# Substitutions in a minibinder against the EPS8L1 PTB domain

The starting design was a 79-residue minibinder that laid its second and fourth helices against the PTB domain of human epidermal growth factor receptor kinase substrate 8-like protein 1 (EPS8L1). All structures and outcomes here were computed from models of the interface, not measured.

Target sequence: QYPVNHLVTFCLGEDDGVHTVEDASRKLAVMDSQGRVWAQEMLLRVSPDHVTLLDPASKEELESYPLGAIVRCDAVMPPGRSRSLLLLVCQEPERAQPDVHFFQGLRLGAELIREDIQGALHNYRSGRGE

Starting design: GVNIPVELLKNVVELKVYILDKLKKYPYSIEGLSEIIEILNIAIDYIEKHPKETNATRVQLYKLKSMLKYAEEERKKLQ

Co-folded model of the target and the binder:
Amino acid sequence: QYPVNHLVTFCLGEDDGVHTVEDASRKLAVMDSQGRVWAQEMLLRVSPDHVTLLDPASKEELESYPLGAIVRCDAVMPPGRSRSLLLLVCQEPERAQPDVHFFQGLRLGAELIREDIQGALHNYRSGRGE
Amino acid sequence: GVNIPVELLKNVVELKVYILDKLKKYPYSIEGLSEIIEILNIAIDYIEKHPKETNATRVQLYKLKSMLKYAEEERKKLQ
Repeated sequence: QYPVNHLVTFCLGEDDGVHTVEDASRKLAVMDSQGRVWAQEMLLRVSPDHVTLLDPASKEELESYPLGAIVRCDAVMPPGRSRSLLLLVCQEPERAQPDVHFFQGLRLGAELIREDIQGALHNYRSGRGE
Repeated sequence: GVNIPVELLKNVVELKVYILDKLKKYPYSIEGLSEIIEILNIAIDYIEKHPKETNATRVQLYKLKSMLKYAEEERKKLQ
């Protein structure tokens, strides 16, 4: 489990001016510079079949993304920053557009979390008969 | 009462910006926090009753509830 700050989630094609991951990154950078980001501490758990966000106090599940819905997982470092952000793009069947989630690692950096999720994605895709 | 455009209720990112802009203005007043609390209660109720009409995820709804709790705690400090 990784303590993280959830920074923002955008819905591509629905949030104003946000059509691509690049748009989402630019909007986050502007919002962040303006003090317009409500950072919310969560736990991020990587399992063989899901990435799950939990309330740190109660440990109750807030949201869970099946690995099959995760279309992209990257670590990004905007120019002039000293810490990478975790980028997670999910296309869930019940949602018309993909969601882009940005997190900041609180103890371990975004690259370690990315590696864990990418390993789980690799195992998941291999276990489905590839 | 507080009159909130439906367009703001459907765009959770913009709603949170609107609330954060108000929460950055110190010192707080009971009247200002009560307005924020009313806005958040209306928005949370709308999202819960109309989940397909908003772009809100469960995490975004959770964050609105956390903002509500913060505003309520701050109002208690002034009372």

On binder helix 2, Val13 and Leu20 made nonpolar contacts, while Glu14 and Asp21 formed salt bridges with target Lys27 and Arg36, respectively. Helix 4 lay across the target's strands and reached target Trp38.

## Tyr62 to His

Replacing Tyr62 with His was expected to give a weaker binder. From helix 4, tyrosine had rested against target Gln40, Met42, Asp55 and Leu62 and hydrogen-bonded to Asp55. Histidine kept only the Leu62 contact, suggesting that its smaller ring could not span the site.

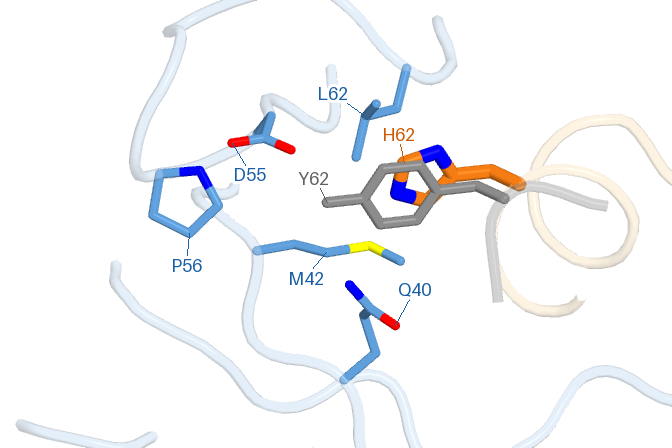
Tyr62 to His near target Gln40, Met42, Asp55 and Leu62, with the old side chain gray, the new one orange and target residues blue. The close-ups each come from a single predicted structure, whose polar contacts are dashed; some don't hold up in repeat predictions, and the text doesn't count them.

## Asn55 to Arg and Thr57 to Asn

These loop substitutions left predicted binding about the same. Asn55 had hydrogen-bonded to target Asp15 and Arg95, whereas arginine formed salt bridges with target Glu63 and Glu92. Position 57 went from marginal contact to nothing consistent. Helix 4 lost some packing, possibly offsetting the new charge pairs.

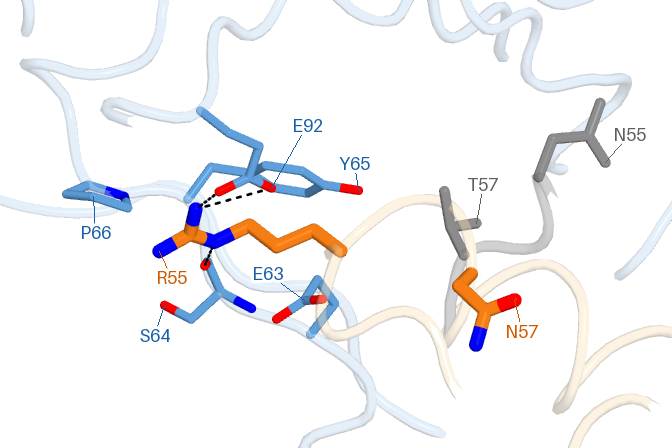
Asn55 to Arg and Thr57 to Asn near target Glu63 and Glu92, with the old binder overlaid on the new pose.

## Leu20 to Lys

A weaker binder was expected with Lys in place of Leu20. Leucine had nestled against target Arg36, Val37 and Trp38, but lysine met only Gly35 and Arg36. Trading nonpolar contact for a positive charge beside an arginine was the likely cost.

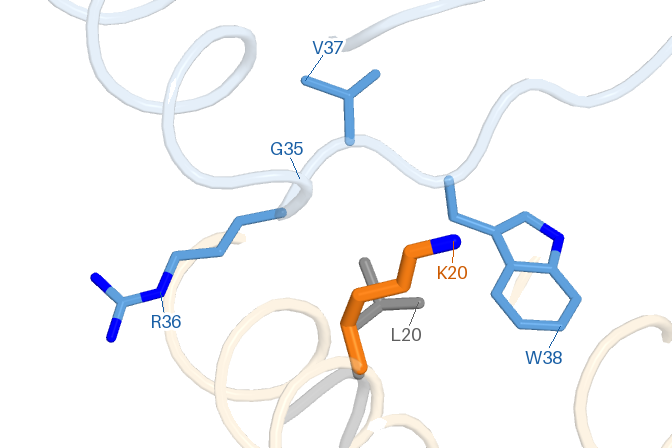
Leu20 to Lys beside target Gly35, Arg36, Val37 and Trp38.

## Lys24 to Glu and Lys63 to Ser

This double variant was expected to be a stronger binder and became the current lead. On helix 2, position 24 exchanged a hydrogen bond to the backbone of target Gln34 for a salt bridge with Arg36. On helix 4, Lys63 had hydrogen-bonded to target His6, Leu7 and Trp38, a site that serine only grazed. Burying a long, charged side chain may have cost more than those bonds returned, although this step alone could not separate the substitutions.

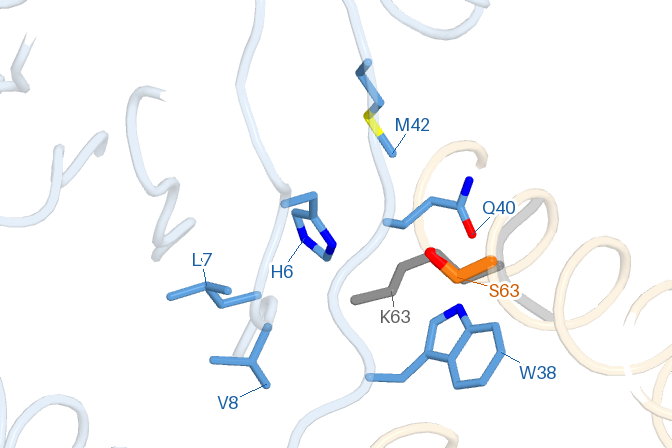
Lys63 to Ser near target His6, Leu7, Trp38 and Gln40.

## Val13 to Tyr and Lys16 to Trp

With both aromatic substitutions on helix 2, the design was expected to be a far weaker binder than the current lead. Tyr13 kept valine's contacts with target Phe10 and Met31 and added Asp15 and Lys27. Position 16, previously almost free of the target, now leaned on its Trp38. However, binder Leu20 lost target Val37 and Trp38, and binder Glu14 lost its salt bridge, so the rings may have displaced useful interactions.

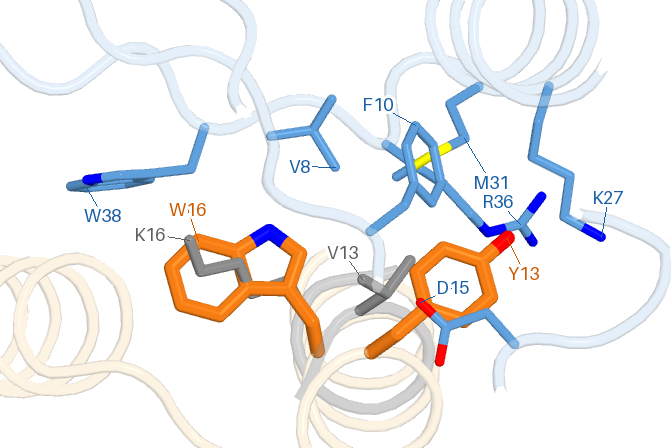
Val13 to Tyr and Lys16 to Trp near target Phe10, Lys27, Met31 and Trp38.

## Leu20 to Asn and Asn55 to Arg

No clear change in binding was predicted for this pair. Asn20 gave up target Val37 and Trp38 but hydrogen-bonded to the Gly35 backbone. Arg55 turned a hydrogen bond with target Glu14 into a salt bridge, while binder Glu24 lost its own. Gains and losses may have balanced.

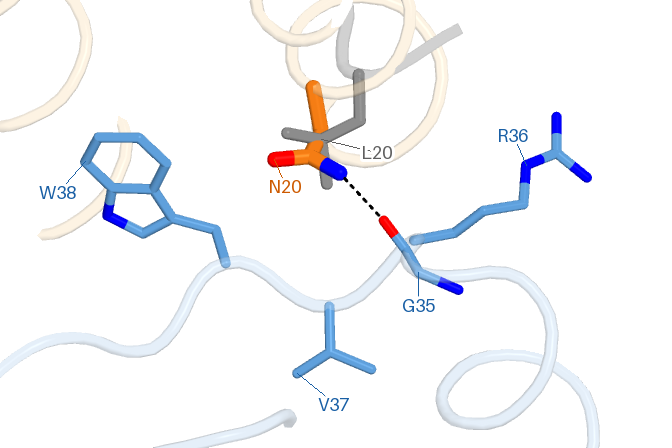
Leu20 to Asn beside target Gly35, Arg36, Val37 and Trp38.

## Met67 to Ile

Changing Met67 to Ile was expected to make the binder neither stronger nor weaker. Both side chains reached from helix 4 to target Trp38, which apparently accepted either nonpolar partner.

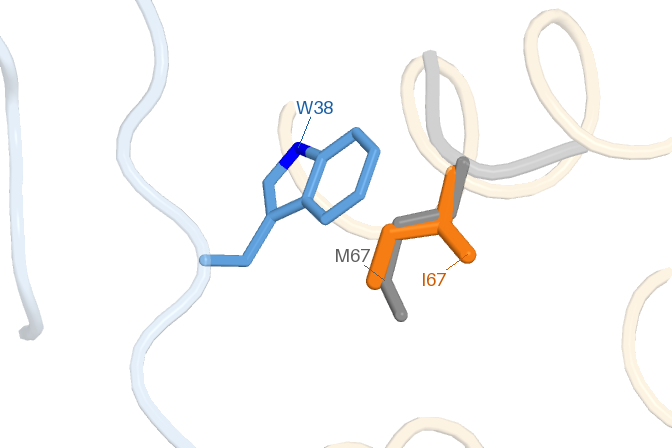
Met67 to Ile against target Trp38.

## Val13 to Trp

The Trp13 variant was expected to be a slightly weaker binder. Beyond valine's partners, tryptophan touched target Val8 and Lys27 and hydrogen-bonded to Asp15. The salt bridge between binder Glu14 and target Lys27 disappeared, one of several losses that may have outweighed the wider coverage.

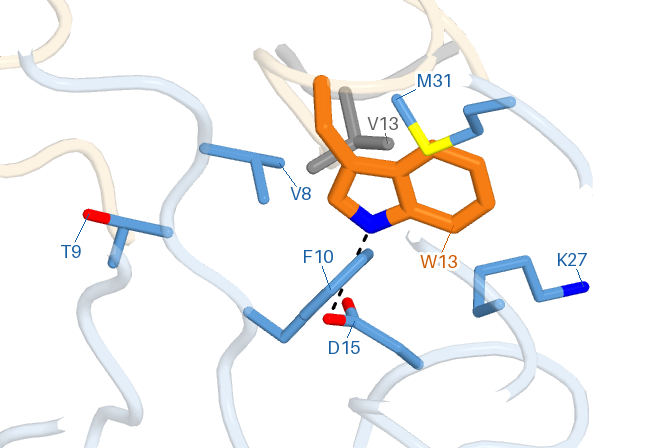
Val13 to Trp among target Val8, Phe10, Asp15, Lys27 and Met31.

## Asn11 to Tyr and Val13 to Met

Together, these substitutions were expected to bind about as well as the current lead. Loop residue 11, formerly at the fringe of the interface, now met target Glu14, and Met13 added target Asp15 to valine's contacts. Binder Glu14 and Glu24 lost their salt bridges, perhaps cancelling any benefit.

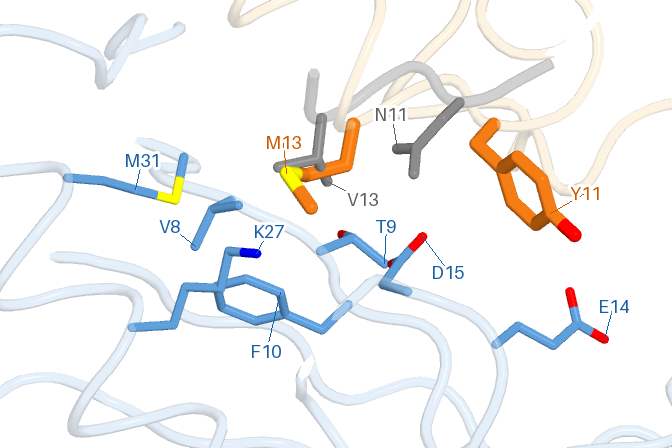
Asn11 to Tyr and Val13 to Met near target Phe10, Glu14, Asp15 and Met31.

## Ser63 to Tyr

A far weaker binder was expected when Tyr replaced Ser63. Where serine had made little contact, tyrosine hydrogen-bonded to target His6, Leu7 and Trp38, much as the original lysine had. Binder Leu20 and Arg58 lost packing against target Val37 and Glu63, respectively. Bulk here probably disturbed how the helices sat, despite the added bonds.

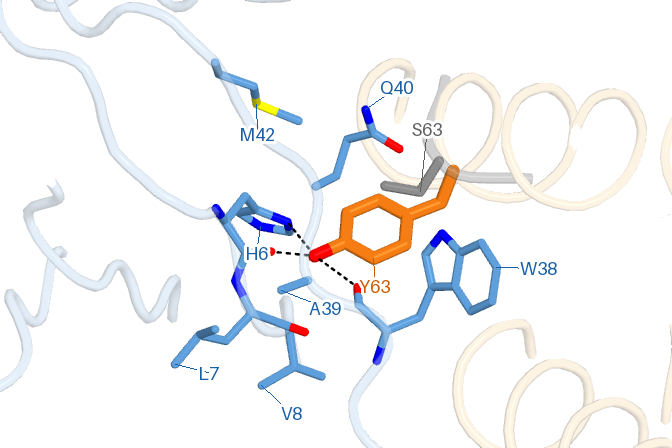
Ser63 to Tyr among target His6, Leu7, Trp38 and Gln40.

## Val13 to Glu

Substituting Glu for Val13 was expected to yield a slightly stronger binder, and it joined Glu24 and Ser63 in the current lead. The side chain shifted from target Phe10 and Met31 to Val8 and Thr9, hydrogen-bonding to the Thr9 backbone. A carboxylate suits an exposed backbone amide, which may explain the small gain. Binder Asn11 also gained a hydrogen bond to target Asp15.

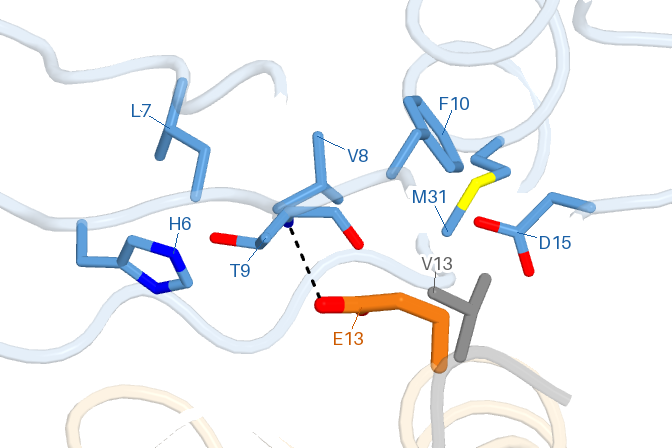
Val13 to Glu near target Val8, Thr9, Phe10 and Met31.

## Glu24 to Lys

Returning Glu24 to Lys left expected binding essentially unchanged, so glutamate stayed. Lysine regained the backbone bond to target Gln34 but placed a like charge near Arg36 instead of a salt bridge. This indifference suggested that Ser63 had supplied most of the earlier paired gain.

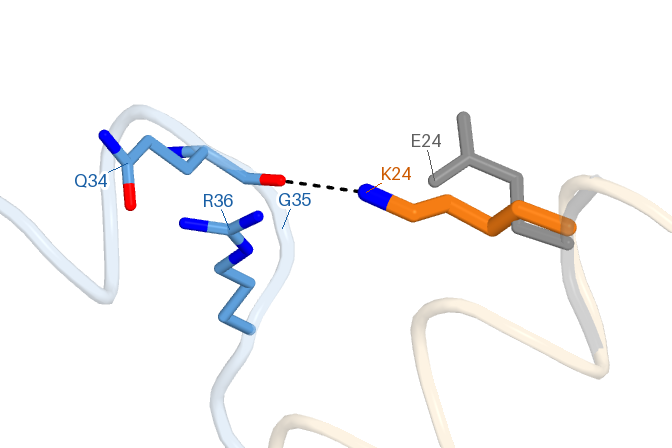
Glu24 to Lys beside target Gln34, Gly35 and Arg36.

## Glu13 to Thr and Leu20 to Trp

This combination was expected to be a far weaker binder. Thr13 retained the bond to target Thr9 while moving toward Phe10 and Met31. Trp20 lost target Val37 and bonded to the Gly35 backbone. Binder Tyr62 and Ser63 also shed packing contacts, hinting at a shifted helix 4, but neither substitution could be blamed alone.

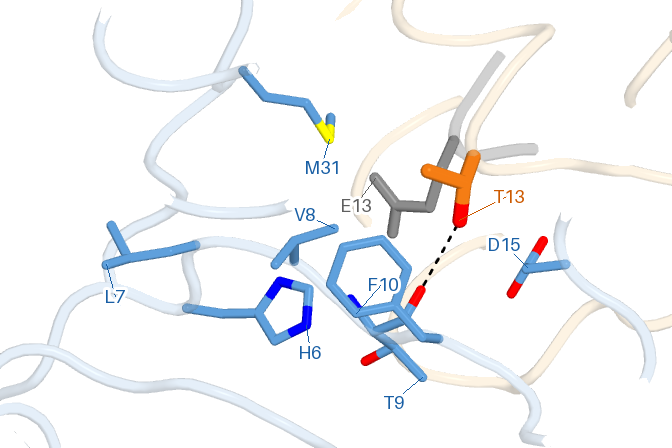
Glu13 to Thr near target Val8, Thr9, Phe10 and Met31.

## Ser63 to Asp

With Asp replacing Ser63, the design was expected to be a stronger binder and took over as the current lead. Serine had by now rested against target Gln40. Aspartate instead hydrogen-bonded to target His6, while binder Ser66 picked up the Gln40 packing. A short acceptor seemed able to engage the histidine without crowding the site.

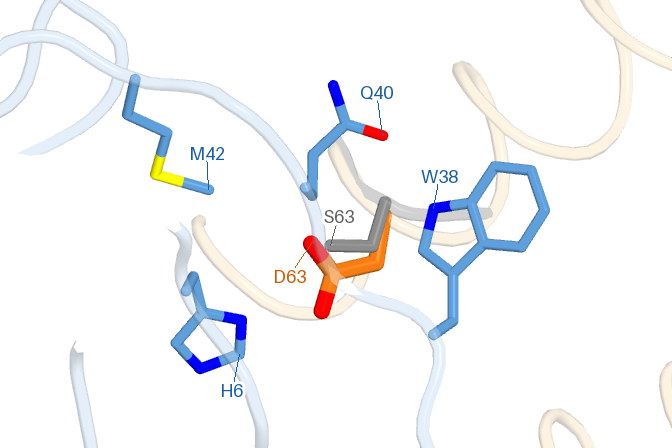
Ser63 to Asp near target His6, Trp38, Gln40 and Met42.

## The resulting design

The best design carried Val13 to Glu, Lys24 to Glu and Lys63 to Asp. It was expected to be a far stronger binder than the start, and its interface was modelled with confidence.

Final design: GVNIPVELLKNVEELKVYILDKLEKYPYSIEGLSEIIEILNIAIDYIEKHPKETNATRVQLYDLKSMLKYAEEERKKLQ

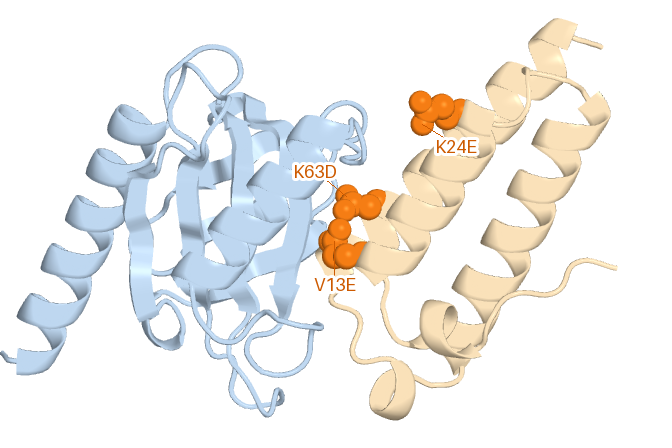
The final complex, with the target pale blue, the binder pale orange and its substituted Glu13, Glu24 and Asp63 as orange spheres.

## What the predictions favored

On binder helix 4, the predictions favored a short polar residue at position 63, preferably aspartate facing target His6, and tyrosine at 62 to span target Gln40, Met42 and Asp55. Methionine and isoleucine served equally at 67 against target Trp38. Binder Arg58, Val59, Gln60, Ser66 and Tyr70 also lined the interface but were never varied.

On helix 2, the models supported leucine at 20 against target Val37 and Trp38, and slightly preferred glutamate at 13, bonded to the target's Thr9 backbone. Binder Asp21 paired with target Arg36, while position 24 tolerated either charge.

The predictions argued against long or bulky residues at 63, histidine at 62, lysine at 20 and added aromatic bulk on helix 2, although the large losses with those helix 2 rings came only from paired substitutions.